Designing a nanobody against an Actinosynnema phosphotransferase domain protein

The target is an aminoglycoside phosphotransferase domain-containing protein from Actinosynnema sp. ALI-1.44.

Target sequence: MVHNDFSPHNLLVDTSGTLTGILDFGDVVRTAVVFDLAIALSNLLRADAEDLWAAPLAWLRGYVRVRPVPDEELALLPLLCTARLVQRALIASWRAQRDPARAAYVLSHASRDWATAHAARTGLDTTADRILEVRR

Starting nanobody, numbered sequentially along the chain: QVQLVESGGGLVQAGGSLRLSCAASGITGPFLAMAWYRQDPGKQRALVARILRFGTTKYDDSVKGRFTISRDNAKNTVHLQMNSLKPEDTAVYYCNAEDGSTQPEYWGQGTQVTVSS

In silico complex, binder last:
Amino acid sequence: MVHNDFSPHNLLVDTSGTLTGILDFGDVVRTAVVFDLAIALSNLLRADAEDLWAAPLAWLRGYVRVRPVPDEELALLPLLCTARLVQRALIASWRAQRDPARAAYVLSHASRDWATAHAARTGLDTTADRILEVRR
Amino acid sequence: QVQLVESGGGLVQAGGSLRLSCAASGITGPFLAMAWYRQDPGKQRALVARILRFGTTKYDDSVKGRFTISRDNAKNTVHLQMNSLKPEDTAVYYCNAEDGSTQPEYWGQGTQVTVSS
């Protein structure tokens, strides 16, 4: 799509020019939900698990039975989970530089996040196919 | 209207190769899954090979190592490269596409593959 998620045609404004609504707000809301899903799933990923995705997929299966999610958004989850873990590891590394007294503690958590991110990055396409089949 | 059009079937000698192709029209965006099925007289259609949106494949045991399924999501096409063909591979081959768990399946009209001794 050439347009952003917020198209000028989707905006409602009042007589003062204040934004009062979005006609196609559903796309914005769904995008926010998928990021929240990625955070929840990333917290269930464990690099030391025999099947990295077993617990996350079981949780997701329950979720989508209650709240449907479009296939295009579900397919993004493996990448988003990987990105979330990298983000968390980078933030922890930055904090370790700022607080040397806690550096060893903070970096041990970052090390686990790096290991999990590396594991999750392997087979992104295979995982995307597994996720799309979760509600079949 | 979604249509699946198969091509590439025909007559080939045992040990030979064929490439089946199936093109979809009337849909925007890629199917969840595309597949090839075969039908023997008096039997139900049986899966030969299936490929998911991001490339995960499944093959019937009898064709593993000889057949390769592939897809082009931009063109909504699926192919079946059939190598080392045997007379037992003789059947009508059908293209199948799934749009999602709550959406209908689509079928082609079938293409005959005949492998002579």

All structures and binding effects here are computed estimates that experiments would have to confirm.

1. What happens with lysine in place of the binder's Leu52, a CDR2 residue that rests against the target's Asp129 and Glu133? Predicted binding is sharply reduced, and the starting design stays. The model finds no reliable pose. Lysine might seem a natural partner for acids, but leucine's compact, nonpolar shape may matter more here.

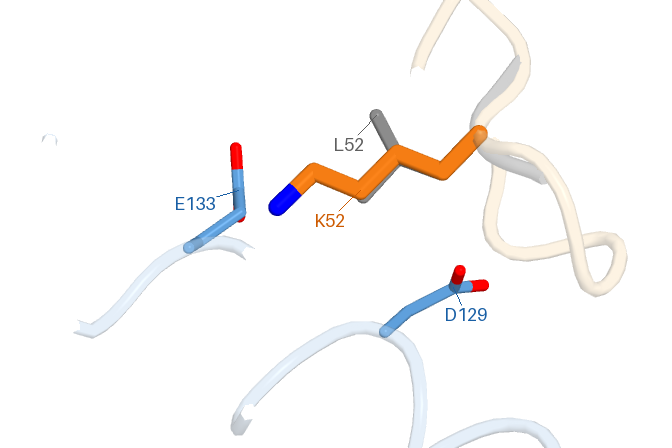
Lysine in place of Leu52, overlaid on the earlier pose near Asp129 and Glu133, with the old side chain gray, the new one orange and target residues blue. Each close-up shows one of several predicted models, with close polar atoms joined by dashes; a bond that most other predictions lack is treated as absent in the text.

2. Does threonine in place of Asp99, which only grazes the target's Asp71 from CDR3, make a difference? The substitution is predicted to be roughly neutral and is not kept. Thr99 makes no lasting target contact, so there is probably little to gain or lose.

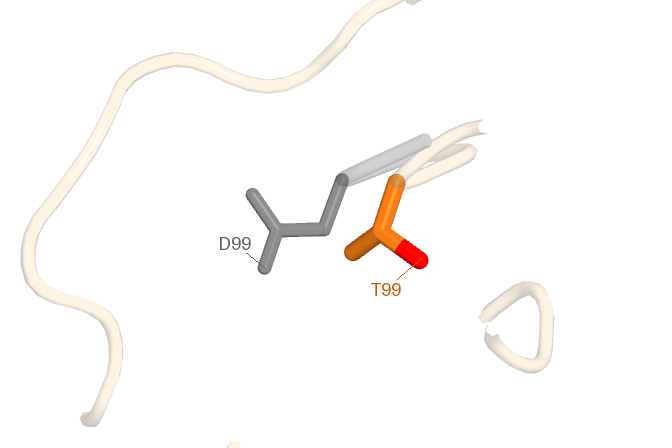
Threonine in place of Asp99, with no target residue close enough to draw.

3. How about isoleucine in place of Leu32, together with alanine in place of Pro104? In CDR1, Leu32 lies against the target's Leu132 and Arg136, while Pro104 in CDR3 has no steady partner. The predicted effect is positive, and this becomes the best design so far. Ile32 meets Leu132 and Glu133, and Ala104 stays clear of the target. Isoleucine may fit more snugly, or alanine may relax the loop, but their effects cannot be separated.

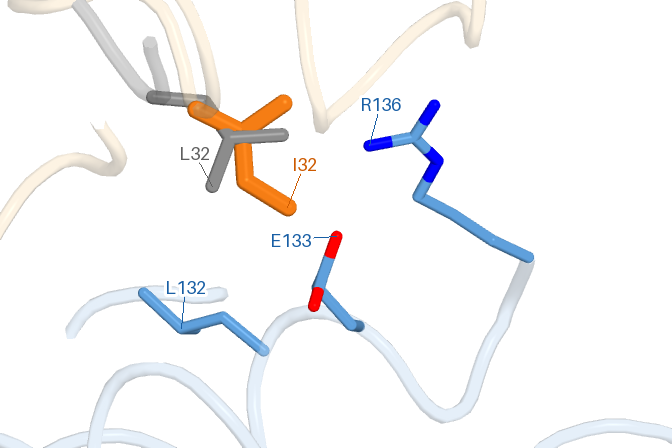
Isoleucine in place of Leu32, beside the target's Leu132, Glu133 and Arg136.

4. Can glutamate in place of Asp99 matter, when this CDR3 residue now has no stable contact with the target? By the model, the candidate is more likely to bind, so Glu99 joins Ile32 and Ala104 in the best design so far. It has no steady partner either, and the contacts do not explain the gain.

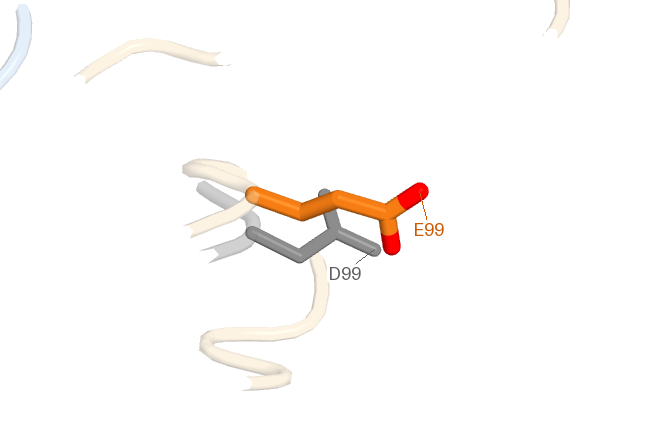
Glutamate in place of Asp99, with no target residue within drawing range.

5. What follows from tyrosine in place of Thr56 and glutamine in place of Glu98? Thr56 in CDR2 nestles against the target's Asp129 and hydrogen-bonds to it, including through the backbone, while Glu98 in CDR3 forms a salt bridge with the target's Arg136. The pair is predicted to diminish binding greatly and is dropped. No dependable pose emerges. A bulky ring could crowd Asp129, and a neutral amide cannot form the salt bridge, so either or both may be responsible.

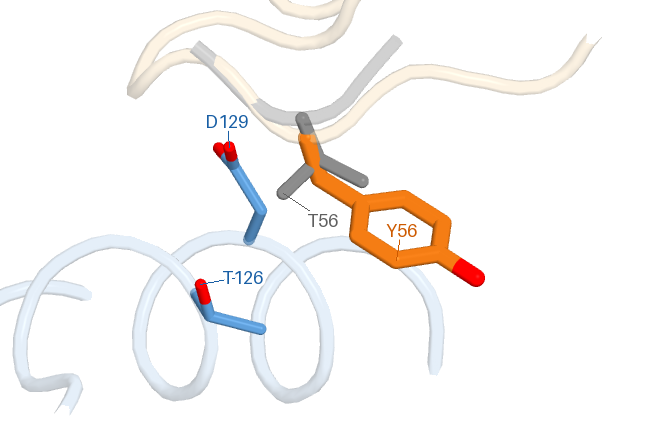
Tyrosine in place of Thr56, near the target's Thr126 and Asp129.

6. What does serine in place of Arg50 do? This CDR2 arginine forms a salt bridge with the target's Glu133 but also sits near the like-charged Arg136. Predicted binding is reduced, and Arg50 stays. Ser50 makes no sustained contact, which suggests that the salt bridge is worth more than any relief from repulsion.

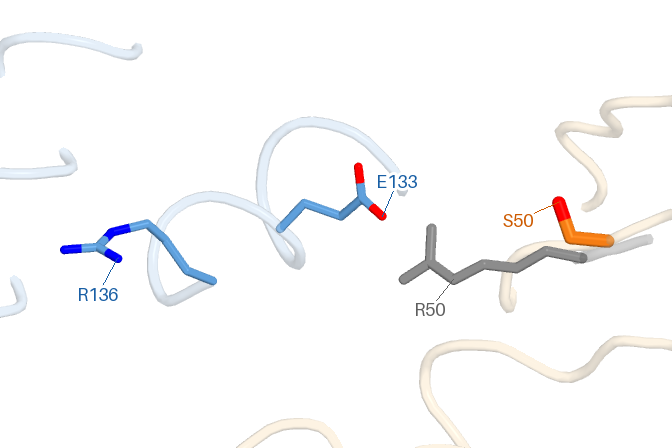
Serine in place of Arg50, with the target's Glu133 and Arg136.

7. How does methionine in place of Phe54 fare? This CDR2 residue lies across the target's Ala75, Asp125, Ala128, Asp129 and Leu132, with a backbone hydrogen bond to Asp129. The substitution is predicted to be strongly deleterious and is set aside. The model cannot place the binder with confidence. Methionine is also hydrophobic, but a flexible chain probably cannot cover this patch as a broad, flat ring does.

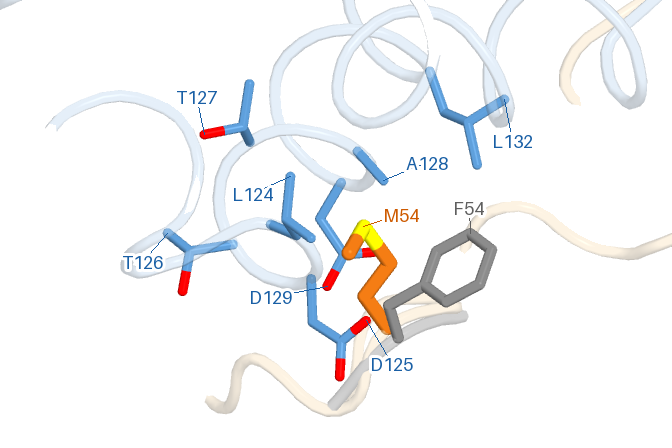
Methionine in place of Phe54, overlaid on the earlier pose near the target's Leu124 through Asp129 and Leu132.

8. What about glycine in place of Arg50, the binder's salt-bridge partner for the target's Glu133? The model makes this candidate far less likely to bind, and it is not kept. Gly50 has no steady contact, although the binder's Ile32 now touches the target's Arg136. The salt bridge is lost as with serine, and glycine's flexibility may also loosen the base of CDR2.

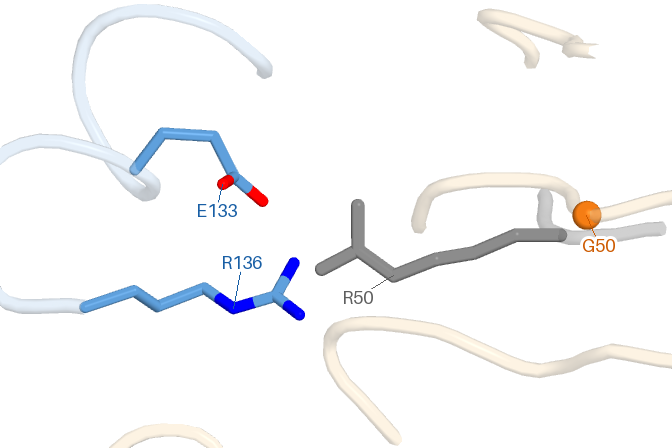
Glycine in place of Arg50, with the target's Glu133 and Arg136.

9. What comes of methionine in place of Ile32, which in the best design so far leans on the target's Leu132? The predicted effect is negative, so isoleucine remains. Met32 reaches Leu132, Glu133 and Arg136, but the binder's Arg50 loses its salt bridge with Glu133. The longer chain may intrude on that pairing, so touching more of the target need not help.

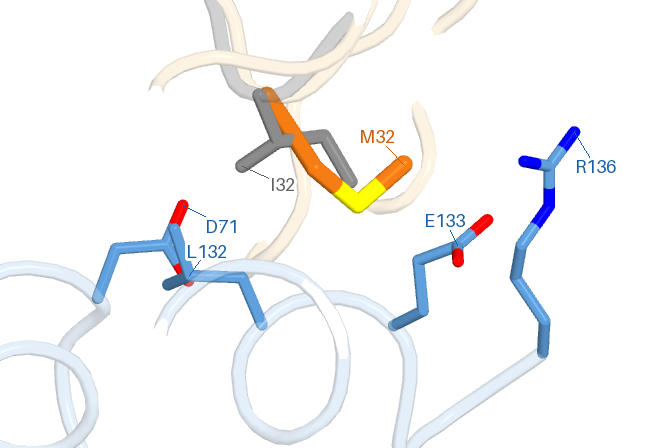
Methionine in place of Ile32, among the target's Asp71, Leu132, Glu133 and Arg136.

10. What happens with aspartate in place of Phe54, the ring spanning the target's Ala75, Asp125, Ala128, Asp129 and Leu132? Predicted binding is greatly reduced, and Phe54 stays. The binder adopts a different pose, in which Asp54 has no lasting contact. The ring's packing is gone, as is likely with methionine, and a negative charge probably sits poorly beside the target's aspartates.

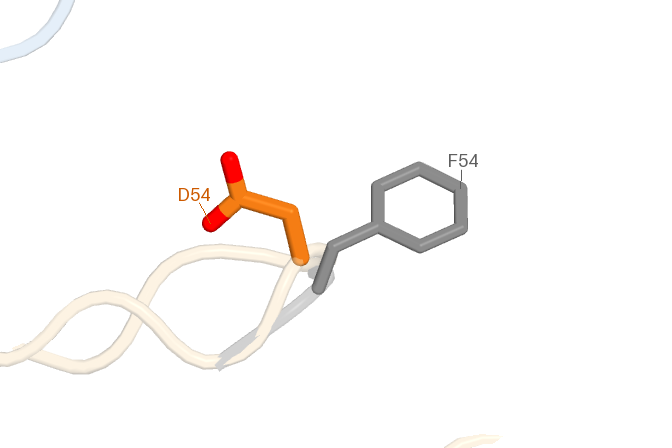
Aspartate in place of Phe54, with the old binder overlaid on the new pose and no target residue close enough to draw.

11. How does the binder respond to phenylalanine in place of Leu52 and serine in place of Thr56? Leu52 touches the target's Asp129 and Glu133, and Thr56 both touches and hydrogen-bonds to Asp129. Together they are predicted to diminish binding, and neither is retained. Both new residues preserve those contacts, yet the salt bridge from the binder's Arg50 to Glu133 disappears. The larger ring may disturb it, though serine's part is unresolved.

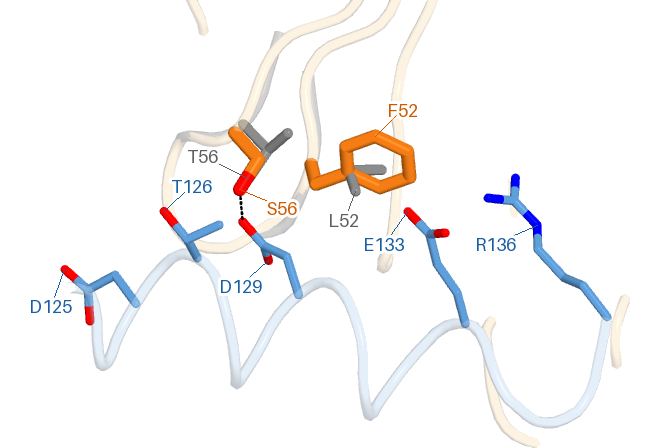
Serine in place of Thr56 and phenylalanine in place of Leu52, near the target's Asp125, Thr126, Asp129, Glu133 and Arg136.

12. What of tyrosine in place of Ile32, combined with lysine in place of Leu52? Ile32 rests on the target's Leu132, and Leu52 on its Asp129 and Glu133. The predicted effect is strongly negative, so the best design so far stands. Tyr32 hydrogen-bonds to Glu133 and lies against it and Arg136, Lys52 touches Asp129 and forms a salt bridge with Glu133, and the binder's Gln103 reaches Arg136. Meanwhile the binder's Arg50 leaves Glu133 and Arg136, and its Arg53 leaves Leu132. The new polar contacts seem to displace a more favorable arrangement.

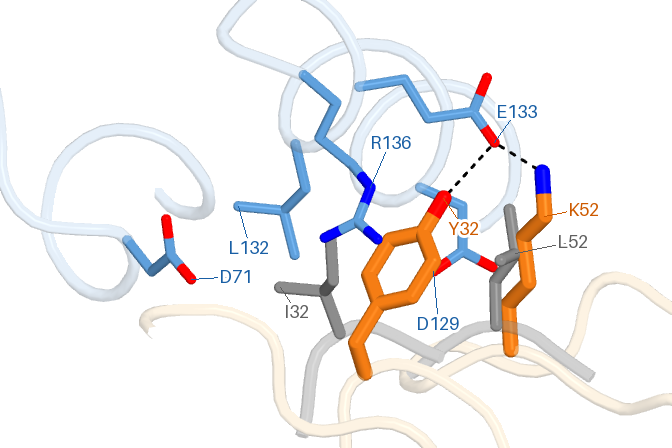
Tyrosine in place of Ile32 and lysine in place of Leu52, with the target's Asp71, Asp129, Leu132, Glu133 and Arg136.

13. What results from lysine in place of Leu52 alongside serine in place of Gly100? Leu52 sits against the target's Asp129 and Glu133, while Gly100 in CDR3 just brushes its Asp71 and Arg135. This candidate is much less likely to bind, by the model, and is discarded. Its pose is unresolved. Lys52 alone had a similar predicted effect, so little can be learned about serine.

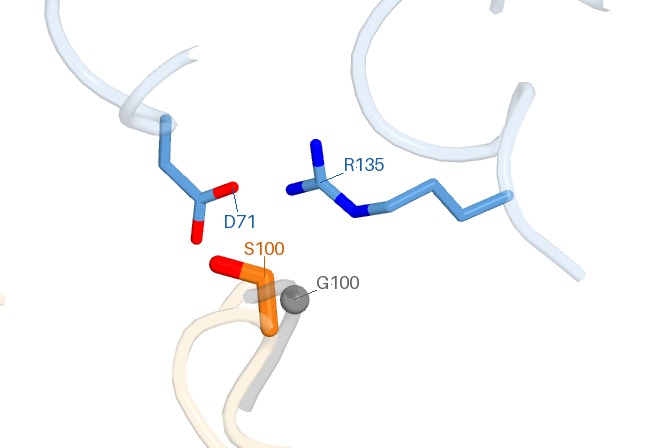
Serine in place of Gly100, overlaid on the earlier pose near the target's Asp71 and Arg135.

14. And proline in place of Leu52, against the target's Asp129 and Glu133? It is predicted to be highly deleterious, and leucine is kept. No trustworthy pose is found. Proline lacks leucine's reach and constrains the backbone, which could distort the neighboring stretch of CDR2 that hydrogen-bonds to Asp129.

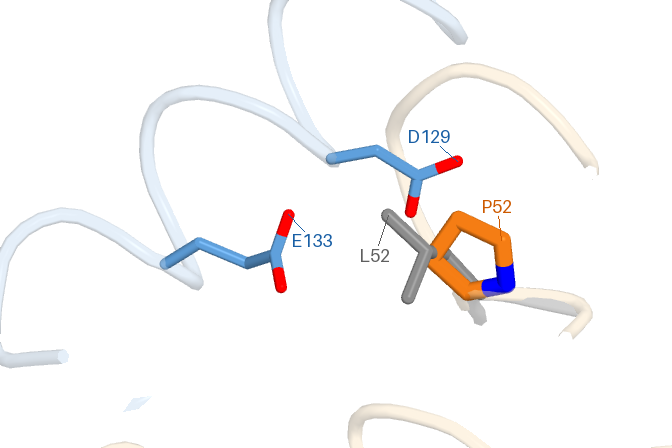
Proline in place of Leu52, overlaid on the earlier pose near the target's Asp129 and Glu133.

15. What does methionine in place of Ser101 bring, where CDR3 only skims the target's Asp71 and Arg135? It is predicted to boost binding and is carried forward. Met101 settles against Pro70 and Arg135 and makes a backbone hydrogen bond to Asp71, while the binder's Gln103 also comes to rest on Arg135. The longer nonpolar chain probably anchors CDR3 against the proline ring and the arginine's hydrocarbon stem.

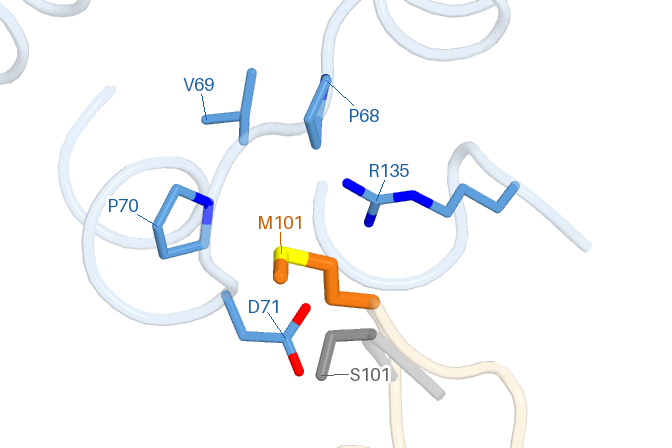
Methionine in place of Ser101, near the target's Pro68, Val69, Pro70, Asp71 and Arg135.

This last candidate is the best overall. With Ile32, Glu99, Met101 and Ala104, it has a confidently modelled interface and is predicted to be far more likely to bind than the starting nanobody.

Final sequence: QVQLVESGGGLVQAGGSLRLSCAASGITGPFIAMAWYRQDPGKQRALVARILRFGTTKYDDSVKGRFTISRDNAKNTVHLQMNSLKPEDTAVYYCNAEEGMTQAEYWGQGTQVTVSS

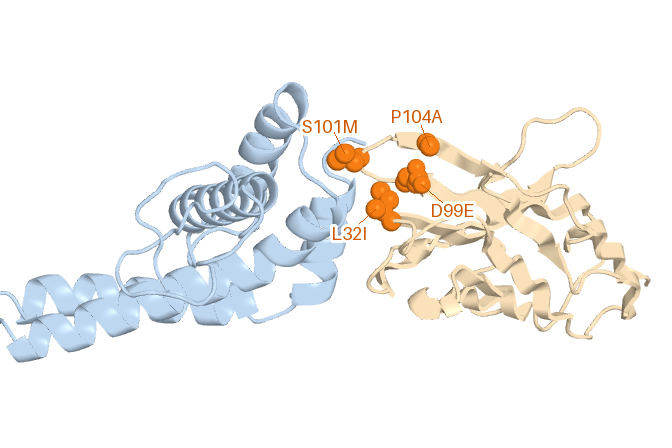
The final complex, with the target pale blue, the binder pale orange and side chains that differ from the start as orange spheres.

Against this target, the predictions favor a CDR2 fitted closely to the helix bearing Asp129, Leu132 and Glu133. On the binder, that means an aromatic ring at 54, leucine at 52, and backbone hydrogen bonds from Arg53 through Thr56 to the target's Asp129, with a small hydroxyl-bearing side chain at 56. Salt bridges complete this core in the final model: the binder's Arg50, Arg53 and Glu98 pair with the target's Glu133, Glu72 and Arg136, respectively, though only Arg50 was tested alone.

Around the core, the predictions favor a compact, branched residue at binder position 32 against the target's Leu132, and methionine at 101 against its Pro70 and Arg135, with the backbone at 100 and 101 bonding to its Asp71. Glu99 is favored for unclear reasons, and Ala104 was only tested alongside Ile32. They disfavor lysine or proline at 52, methionine or aspartate at 54, and small residues at 50. Longer or bulkier side chains at 32 and 52 also call for caution, since every such candidate with a resolved pose loses the bridge from Arg50 to the target's Glu133.